User: I have a nanobody and the enzyme it is meant to bind, UDP-N-acetylbacillosamine N-acetyltransferase from Planctomycetota. I want to learn what makes the binder better, one variant at a time.
Target sequence: MTDQIKEKGQGALLIYGAGGHGHVIAEAAKLAGFQVLGFVDDEAKLGDEMSLPLFQLNDERVVGAAIIVAVGDNLARRRITSDLVASGRHLANVVHPSAMVSESVGMGQGVFVGAGSIINSCAFLRDGVVINSGAVVEHHCQVNEYAHVGPGCVMGGGVSVGTCAMVGLGSRVLPRVKIGAYATIGAGAVVTTDVRESARVVGMPAKELSQVSAS
Starting nanobody sequence: QVQLQESGGGLVQAGESLRLSCAASGGTFSLSYMGWFRQAPGKEREFVASIIWSENKAYAMDFVKGRFTISRDNSKNTLYLQMNSLKPEDTAVYYCAASASEWYSVPPKFFDYWGQGTQVTVSS

Computed backbone of the complex, before any changes:
């Protein structure tokens, strides 16, 4: 058995987050060959829809397991991951076996790559990135820490996605577009020009919404 | 089931203000965002503004910037649209809408729940 096979999908895994996203990752991890031990969730109690246990983070049965943080909110995922790393926990990458990932793709830690996605040559997925189901990340894309590329998104070559940015469900991003940190691309949008940091854009072609007072 | 009921529409003169209300009832905790749409005669329903439950932030189309404010009262599960400096082109039926979707967008199809609408008429 080679070292690559030994590390891929053979270790014990704990899923932080027992919501819908957590269940998706648990299934992907099982298919990838992980021994999925169960969930940790700060606010949830174990339901009947999955027969996996709920653990406390410090439970002796799971302290040696690698962790993946399955929280959809990008800022929360970053905070939880940072705390786990600071406490000495090891992160796992979970790549669904049906994903097509080029050998030249670089990955950080705590990355999830969903079913049916395509990640082409020389793309880079930094820490805590989520590439959701069926997304296409073309060649030379850079997806920065804790960004989320939503289901069915198609990003052209050389796109960069800033830290914690949300690329909404089914959106299309033209080649070489730069999406700023903390930006939100509305579901179904067609992004034809760069998106500034923290902007929220919607529509076809995507236009920036004005941020107004919420009182 | 979430139910939405608008109120506060009426006839006003150009330059005046109105405050629309949208009372929400049912399982409102599951909502991700709420907003306002409007539909003028012969036109399609268009997005006006939304507020995101998890953020203290609201977003609006450029045509209302500086004139409309969106807010909420969590204790009453009520969404408001304060409309200032009204113009005749603001005449429309205004709809409250809400979405439980984890994905943000503005086309009407992304909103799961709708009120019945309230008429706003701005005379010149």
């Amino acid at each position: 058995m080679t070292d690559q096979i030994k590390e891929k999908g053979q270790g014990a895994l704990l899923i932080y987050g027992a919501g819908g996203h957590g269940h998706v990752i648990a299934e992907a991890a099982k298919l990838a060959g992980f021994q999925v031990l169960g969930f940790v969730d700060d606010e949830a109690k174990l339901g009947d829809e999955m027969s996996l246990p709920l653990f406390q983070l410090n439970d002796e049965r799971v302290v040696g397991a690698a962790i993946i943080v399955a929280v959809g909110d990008n800022l929360a995922r970053r905070r939880i991951t940072s705390d786990l790393v600071a406490s000495g926990r090891h992160l796992a990458n979970v790549v669904h076996p049906s994903a097509m990932v080029s050998e030249s793709v670089g990955m950080g830690q705590g990355v999830f790559v969903g079913a049916g996605s395509i990640i082409n040559s020389c793309a880079f997925l930094r820490d805590g990135v989520v590439i959701n189901s069926g997304a296409v990340v073309e060649h030379h894309c850079q997806v920065n820490e804790y960004a989320h590329v939503g289901p069915g998104c198609v990003m052209g070559g050389g796109v960069s996605v800033g830290t914690c940015a949300m690329v909404g469900l089914g959106s299309r991003v033209l080649p070489r577009v730069k999406i700023g940190a903390y930006a939100t691309i509305g579901a179904g949008a067609v992004v034809t020009t760069d998106v500034r940091e923290s902007a929220r854009v919607v529509g076809m072609p995507a236009k920036e919404l004005s941020q107004v007072s919420a009182s | 089931q979430v139910q939405l009921q608008e109120s506060g529409g009426g006839l006003v003169q150009a330059g005046e203000s109105l405050r629309l209300s949208c009372a929400a009832s049912g399982g409102t905790f599951s909502l991700s965002y709420m907003g306002w749409f409007r539909q003028a005669p012969g036109k399609e329903r268009e997005f006006v503004a939304s507020i995101i439950w998890s953020e203290n932030k609201a977003y609006a189309m450029d045509f209302v910037k500086g004139r409309f404010t969106i807010s909420r009262d969590n204790s009453k599960n009520t969404l408001y649209l304060q409309m200032n400096s009204l113009k005749p082109e603001d005449t429309a039926v205004y709809y409250c809408a809400a979405s439980a979707s984890e994905w943000y967008s503005v086309p009407p199809k992304f909103f799961d729940y709708w009120g019945q609408g309230t008429q706003v008429t701005v005379s010149s």
Where does the nanobody sit?

Model: Mostly on target loops: Gly72 and Asp73, the stretches around His148 to Pro151 and Met166 to Leu169, then Thr184 to Ala187, Arg200, Val202 and the tail from Leu209 to Ser215. Everything here, the structures as well as the verdicts on binding, is computed; nothing has been measured. Residues are numbered straight along each chain, not by an antibody scheme.

In the starting model, the binder's CDR3 does much of the work. Trp103 lies against His148, Gly150, Pro151, Met166, Gly168 and Leu169, while Tyr104 reaches Arg200, Val202 and Leu209. From CDR2, Tyr59 covers Arg200, Leu209 and Gln211. The starting nanobody is the current lead until a variant is predicted to beat it.

User: Would the Ala58→Asn + Ser105→Trp variant, one replacement in CDR2 and one in CDR3, bind the target better or worse than the current lead?

Model: Far worse, by prediction, so the lead stays. The model finds no dependable placement for this variant, so its new contacts can't be read. In the lead, Ala58 shares a backbone hydrogen bond with the target's Val212, and Ser105 uses its side chain to hydrogen-bond the backbone of Ala187. Trp is far bulkier than Ser, and may simply not fit there.

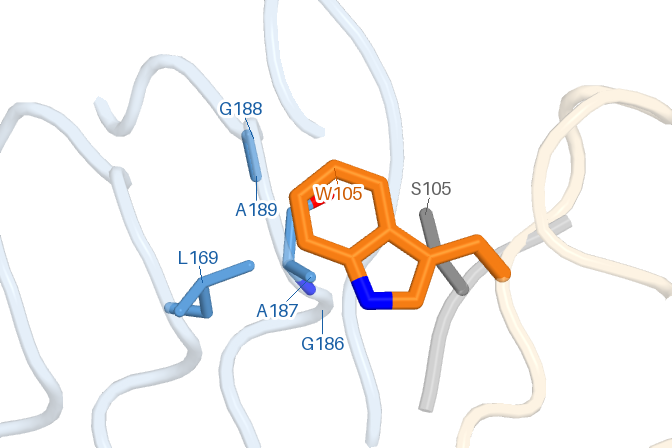
Ser105→Trp laid onto the earlier design's pose, with the old side chain gray, the new one orange and target residues including Leu169, Gly186 and Ala187 blue. Dashes in these pictures mark polar contacts in a single prediction; the text counts only contacts that most of the models share.

User: Hey, Glu55→His + Tyr104→Leu + Ser105→Gly on the same lead: good idea or bad idea for binding?

Model: Bad idea; predicted binding drops sharply, and the lead is unchanged. Again no trustworthy pose emerges. What was at stake is clearer: Glu55 in CDR2 forms a salt bridge with the target's Arg200, Tyr104 packs on Arg200, Val202 and Leu209, and Ser105 bonds to the Ala187 backbone. Gly has no side chain to make that last bond, and Leu has no aromatic ring. Which loss matters most can't be separated.

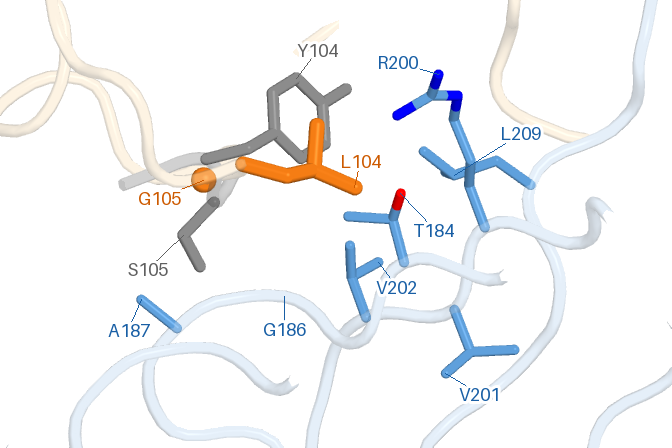
Tyr104→Leu and Ser105→Gly beside the target's Ala187, Arg200, Val202 and Leu209.

User: Would you expect Lys57→Ser + Trp103→Met + Tyr104→Phe to destabilise the binder–target complex?

Model: Yes, the complex is predicted to be much less stable, so this variant is dropped. No pose is reliable enough to show the new contacts. Lys57, in CDR2, only grazes Gln211 in the lead, and Tyr104→Phe keeps an aromatic ring. Trp103→Met looks the most drastic replacement, since it removes the broad ring lying across Met166, Gly168 and Leu169, but that is a suspicion, as the three changes came together.

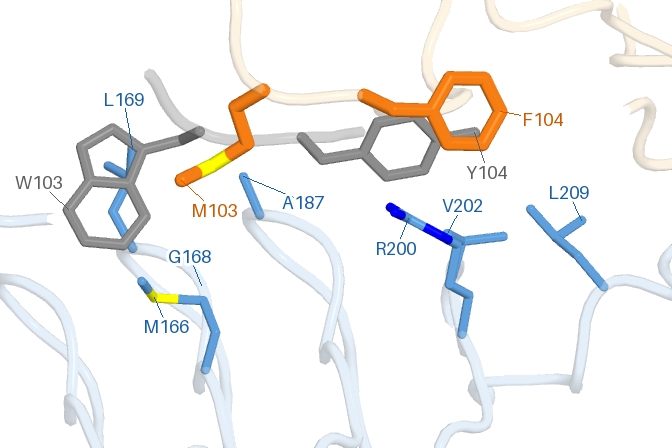
Trp103→Met and Tyr104→Phe near the target's Met166, Leu169, Arg200 and Leu209.

User: Does Ile52→Thr + Tyr59→Arg + Tyr104→Ile confer improved recognition of the target?

Model: No, recognition is predicted to worsen greatly, and the lead holds. The variant has no settled pose. In the lead, Ile52 and Tyr59, both in CDR2, pack on the target's Arg200, and Tyr104 reaches the same residue from CDR3. Arg59 would bring a second positive charge towards Arg200, which plausibly repels it. The other replacements could contribute too.

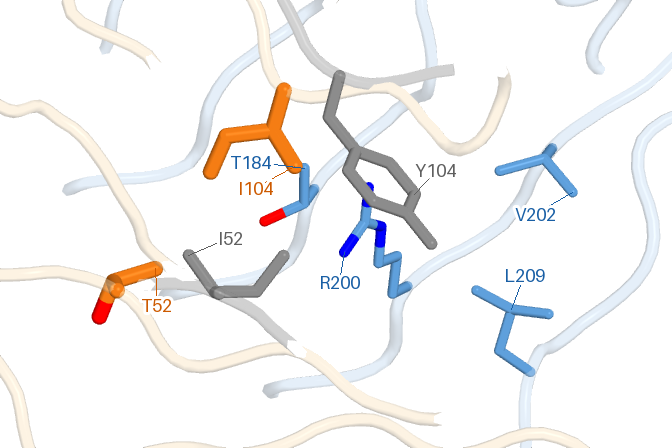
Ile52→Thr and Tyr104→Ile near the target's Thr184, Arg200, Val202 and Leu209.

User: Would the Ser54→Arg + Asn56→Gly + Glu102→Met variant bind better or worse than the current lead?

Model: Better, by prediction, and it becomes the current lead. Ser54 in CDR2 and Glu102 in CDR3 had no steady target contact. Now Arg54 forms a salt bridge with the target's Asp73, and Met102 packs on Gly72 and Met166. Position 56 skims Ala214 before and after, while Lys65 loses its packing on Ser210. Opposite charges at 54 and a greasy side chain at 102 suit these neighbours, though the gain can't be divided between them.

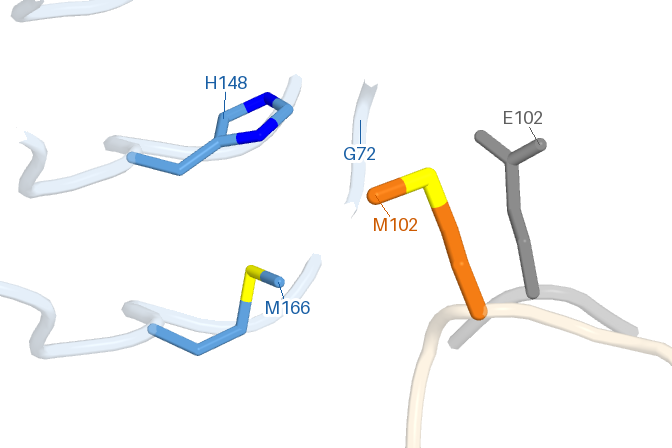
Glu102→Met beside the target's Gly72, His148 and Met166.

User: Hey, on that new lead, Tyr104→Phe + Pro107→Leu: good idea or bad idea for binding?

Model: Good idea; predicted affinity rises, and this variant takes over as the lead. The contacts don't explain why. Phe104 keeps everything Tyr104 had: the backbone hydrogen bond with Ala187 and the packing on Arg200, Val202 and Leu209. Residue 107, also in CDR3, touches nothing on the target either way, and Arg54 even loses its salt bridge with Asp73. At least the Tyr hydroxyl seems dispensable here.

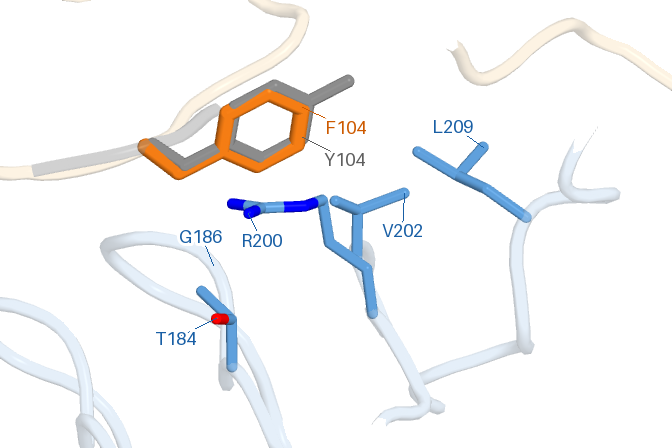
Tyr104→Phe among the target's Thr184, Arg200, Val202 and Leu209.

User: Would you expect Arg54→Thr + Gly56→Thr + Tyr59→Asp, all in CDR2, to destabilise the complex?

Model: Yes, the complex is predicted to be less stable, so the lead stays. Asp59 does gain a salt bridge with the target's Arg200 and still packs on Arg200 and Leu209, but it gives up Gln211. Arg54 was only brushing Glu43 in this lead, and Thr54 makes no steady contact; Thr56 stays at the edge of Ala214. New packing by Ile51 on Ala214 and Phe104 on Thr184 doesn't rescue it. Perhaps the lost aromatic surface at 59 outweighs the added charge pairing.

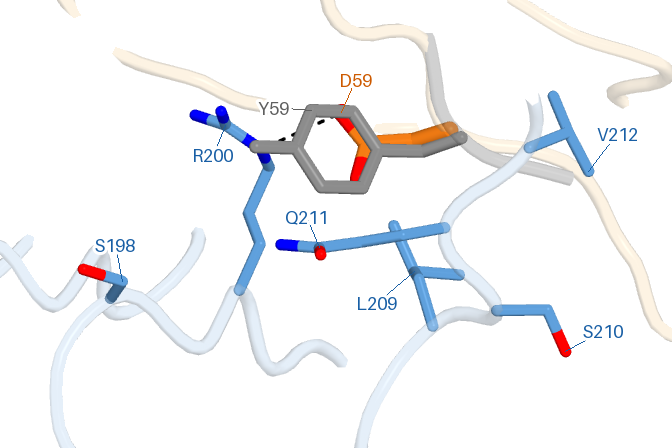
Tyr59→Asp near the target's Arg200, Leu209 and Gln211.

User: Does Gly56→Phe + Tyr59→Gln confer improved recognition?

Model: No, recognition is predicted to worsen, and the lead is kept. Gln59 hydrogen-bonds to the target's Arg200 and packs on it, but no longer covers Leu209 or Gln211. Phe56, for all its size, still only grazes Ala214. Met61 newly packs on Leu209 and Met102 on His148, without making up the difference. A polar, ringless side chain at 59 probably offers too little surface, though Phe56 may also play a part.

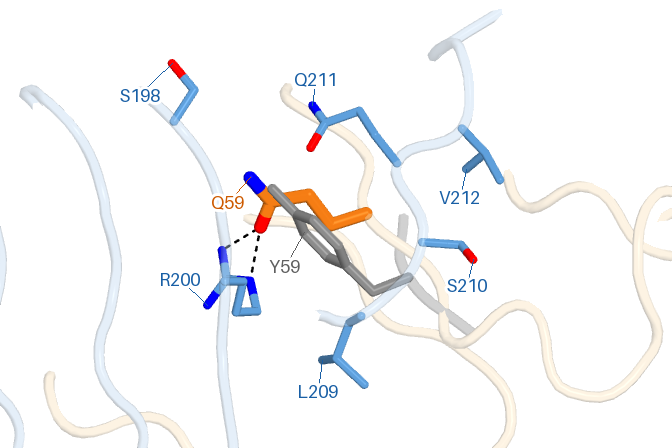
Tyr59→Gln near the target's Ser198, Arg200, Leu209 and Gln211.

User: Would the Ile52→Tyr + Trp103→Gln variant bind better or worse than the current lead?

Model: Far worse, by prediction; the lead is unchanged. Gln103 keeps Gly168 and Leu169, and adds a hydrogen bond to the Leu169 backbone, but abandons His148, Gly150, Pro151 and Met166. Tyr52 swaps its packing on Arg200 for a hydrogen bond to Asp73. Other polar contacts appear, including Arg54's salt bridge with Asp73 and a bond from Tyr59 to the Ser198 backbone. They don't compensate, plausibly because Gln can't replace Trp's large nonpolar surface.

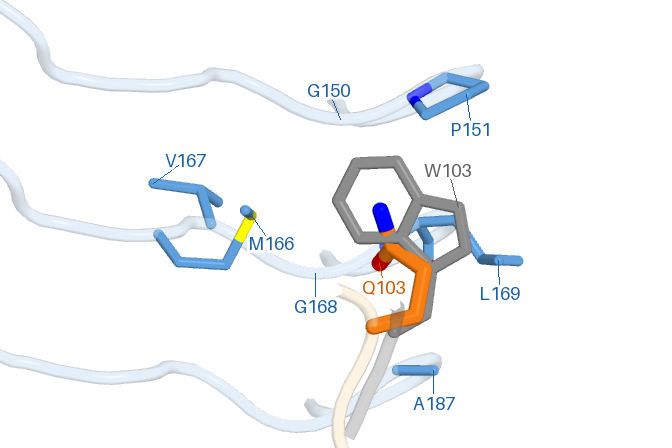
Trp103→Gln beside the target's Gly150, Pro151, Met166, Gly168 and Leu169.

User: Hey, Leu31→Phe in CDR1 + Ala100→Leu and Leu107→Glu in CDR3: good idea or bad idea for binding?

Model: Neither, really. Predicted binding holds steady, and the existing lead is retained. None of these residues has a steady target contact before or after, even though Leu107→Glu introduces a charge. The only listed change is elsewhere, where Thr69 comes to rest on the target's Ser213. Positions this far from the surface probably have little direct say in binding.

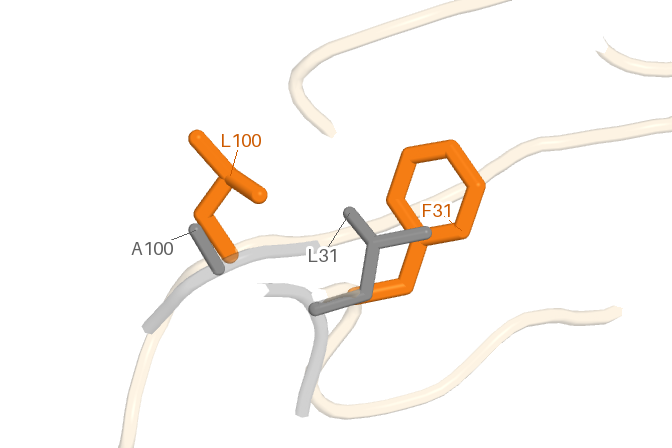
Leu31→Phe and Ala100→Leu, with no target residue close enough to be drawn.

User: Would you expect Phe104→Leu + Phe110→Pro, both in CDR3, to destabilise the complex?

Model: Yes, predicted stability falls steeply, so the lead remains. The model settles on no clear pose. In the lead, Phe104 packs on Arg200, Val202 and Leu209, and Phe110 on Leu169 and Ala187. Both replacements remove an aromatic ring from the interface, a likely cost, and Pro could also stiffen the loop. The pair can't be untangled.

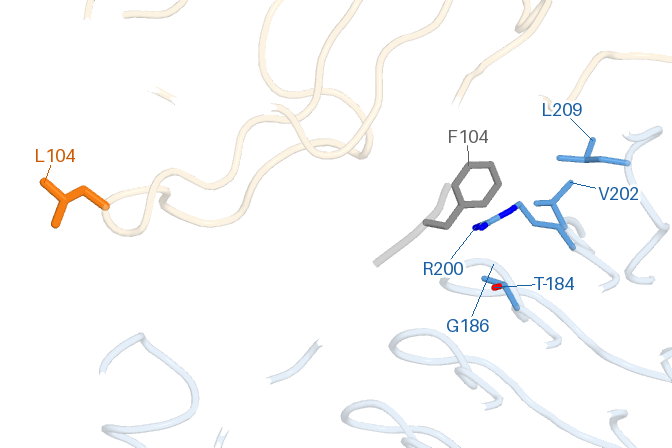
Phe104→Leu laid onto the earlier design's pose, near the target's Thr184, Arg200, Val202 and Leu209.

User: Does Ile52→Val + Trp103→Met + Phe104→Ile confer improved recognition?

Model: No, recognition is predicted to be far poorer, and the lead stands. No new contacts can be trusted. Ile52→Val is a mild trim of a residue that packs on the target's Arg200. The larger changes are in CDR3, where neighbouring aromatic side chains both become aliphatic or thioether ones. Losing both rings is the likelier trouble, though the mild change isn't cleared.

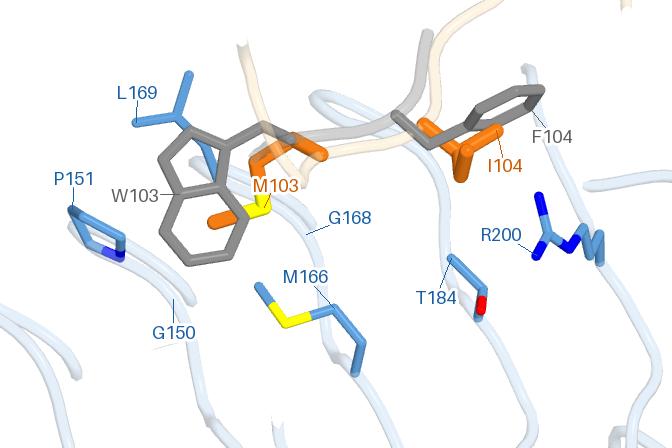
Trp103→Met and Phe104→Ile near the target's Pro151, Met166, Leu169 and Arg200.

User: Would the Ile52→Leu + Phe104→Ile variant bind better or worse than the current lead?

Model: Far worse, by prediction, so nothing is carried forward. This time the pose is readable. Leu52 still packs on the target's Arg200. Ile104 keeps the backbone hydrogen bond with Ala187 and touches Thr184 and Arg200, but loses Val202 and Leu209. Met102 gains His148 and Val106 gains Leu209, to no net benefit. Ile's smaller, ringless side chain may fill this spot poorly.

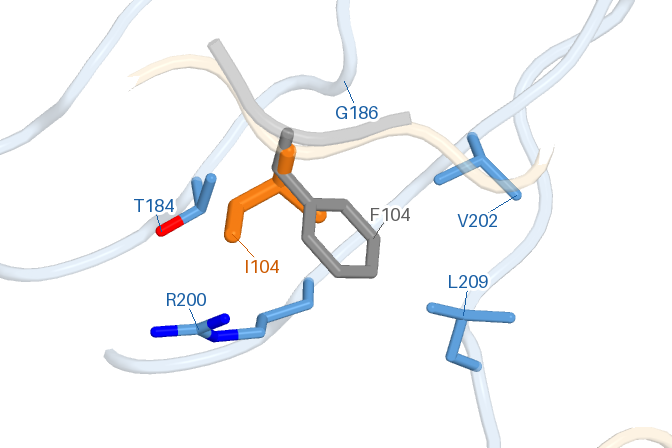
Phe104→Ile among the target's Thr184, Arg200, Val202 and Leu209.

User: Hey, Trp53→Leu + Tyr59→Trp in CDR2, plus Lys109→Gln in CDR3: good idea or bad idea for binding?

Model: Good idea; predicted affinity rises, and this becomes the current lead. Trp59 packs on the same target residues as Tyr59 did: Arg200, Leu209 and Gln211. Positions 53 and 109 have no steady contact before or after. Elsewhere, Phe47 in the framework now packs on Leu209, and Arg54 recovers its salt bridge with Asp73. Trp's larger aromatic surface may help, but the replacements arrived together.

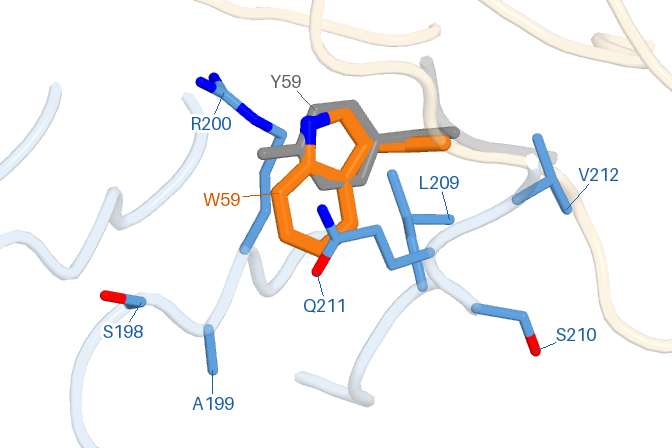
Tyr59→Trp near the target's Ser198, Arg200, Leu209 and Gln211.

User: Would you expect Arg54→His + Trp59→Leu + Trp103→Tyr, on this lead, to destabilise the complex?

Model: Yes, the complex is predicted to be much less stable, and the lead stays. His54 loses Asp73 altogether. Leu59 holds only Arg200, giving up Leu209 and Gln211, and Phe47 also leaves Leu209. Tyr103 fares better on paper, adding hydrogen bonds to the target's Asn132 and His148 and losing only Gly150. Ala58 now packs on Val212. The shrunken contact at 59 and the missing charge pair at 54 are both plausible causes.

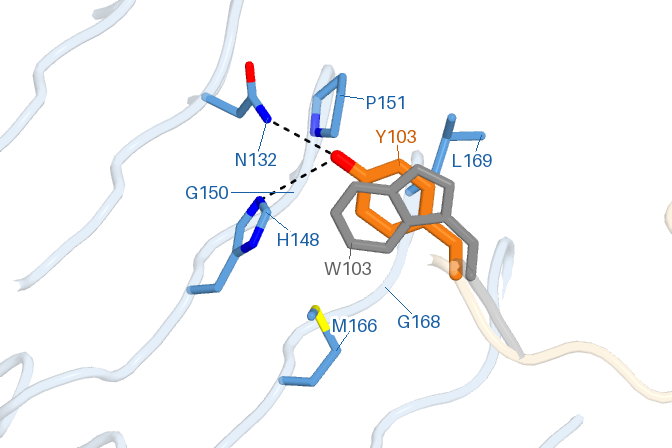
Trp103→Tyr beside the target's Asn132, His148, Pro151, Met166 and Leu169.

User: Does Arg54→Gly + Trp59→Tyr + Phe104→Leu confer improved recognition?

Model: No, recognition is predicted to worsen greatly, so the lead is unchanged. Gly54 can't pair with Asp73. Tyr59 keeps Arg200 and Leu209 but not Gln211. Leu104 retains its backbone bond with Ala187 and packs on Thr184, Gly186, Arg200 and Val202, yet lets go of Leu209. Val106 picks up Leu209 as Phe47 drops it. Loss of charge at 54 and of a ring at 104 may both hurt.

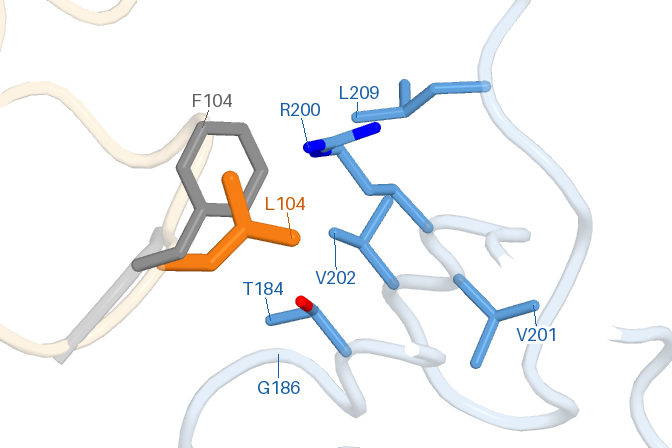
Phe104→Leu among the target's Thr184, Gly186, Arg200, Val202 and Leu209.

User: Would the Ala58→Phe + Trp103→Tyr + Ser105→Val variant bind better or worse than the current lead?

Model: Far worse, by prediction, and the lead is kept. Tyr103 retains all of Trp103's packing and adds hydrogen bonds to Asn132 and His148. Residue 105 barely meets Ala187 either way, and Phe104 gains Thr184 and Gly186. The visible loss is at 58, where Phe packs on Val212 but no longer shares the backbone hydrogen bond. Phe's bulk may push the strands apart there, though the contacts alone don't account for so large a drop.

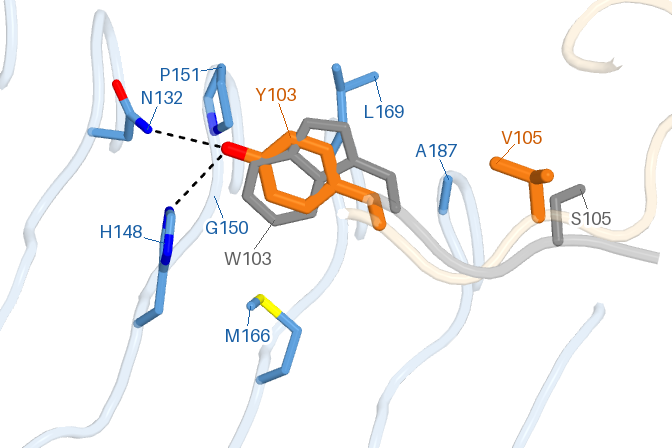
Trp103→Tyr and Ser105→Val near the target's Asn132, His148, Met166 and Ala187.

User: Hey, Phe104→Leu + Val106→Met: good idea or bad idea for binding?

Model: Bad idea; predicted binding drops sharply, and the lead survives. Met106 packs on the target's Val202 just as Val106 did. Leu104 keeps the backbone bond with Ala187, the packing on Arg200 and Val202, and gains Thr184, but loses Leu209. Phe47 also leaves Leu209, and Arg54 no longer packs on Asp73. The missing ring at 104 is the likeliest culprit, although Met106 isn't ruled out.

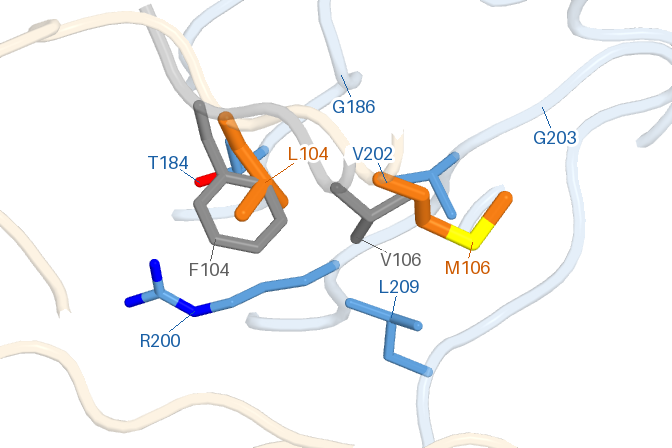
Phe104→Leu and Val106→Met near the target's Thr184, Arg200, Val202 and Leu209.

User: So which design ends up best?

Model: The lead that brought in Trp53→Leu + Tyr59→Trp + Lys109→Gln, on top of the earlier Ser54→Arg + Asn56→Gly + Glu102→Met and Tyr104→Phe + Pro107→Leu. It is predicted to bind far better than the starting nanobody.
Final nanobody sequence: QVQLQESGGGLVQAGESLRLSCAASGGTFSLSYMGWFRQAPGKEREFVASIILREGKAWAMDFVKGRFTISRDNSKNTLYLQMNSLKPEDTAVYYCAASASMWFSVLPQFFDYWGQGTQVTVSS

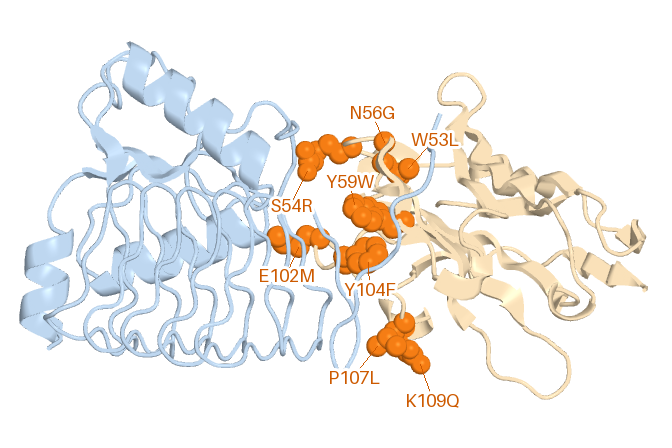
The whole final complex, with the target pale blue, the binder pale orange and the side chains that differ from the start shown as orange spheres.

User: What does this target want from a binder, then?

Model: The predictions favor broad aromatic side chains at the centre. Keep Trp at 103, against His148 to Pro151 and Met166 to Leu169: Met, Gln and Tyr all appear only in much weaker variants, even when Tyr keeps most of the contacts. At 104, prefer Phe, with Tyr workable; Leu and Ile fare badly each time, even where the backbone bond to Ala187 survives. At 59, over Arg200 and Leu209, favor Trp or Tyr, and avoid Arg, Asp, Gln and Leu.

Around that core, Arg54 can pair with Asp73, though the salt bridge comes and goes between models, and Met102 suits Gly72 and Met166. Small Ala58 looks worth keeping for its backbone bond with Val212, as do Ser105 and Phe110, but their replacements were only tried in company. Ile52 is unresolved, because every change there came with one at 103 or 104. Positions 31, 100 and 107 touch nothing and look tolerant.

Above all, be wary of trading aromatic surface for a new hydrogen bond or salt bridge: at 59 and 103, variants that did so were predicted to bind less well.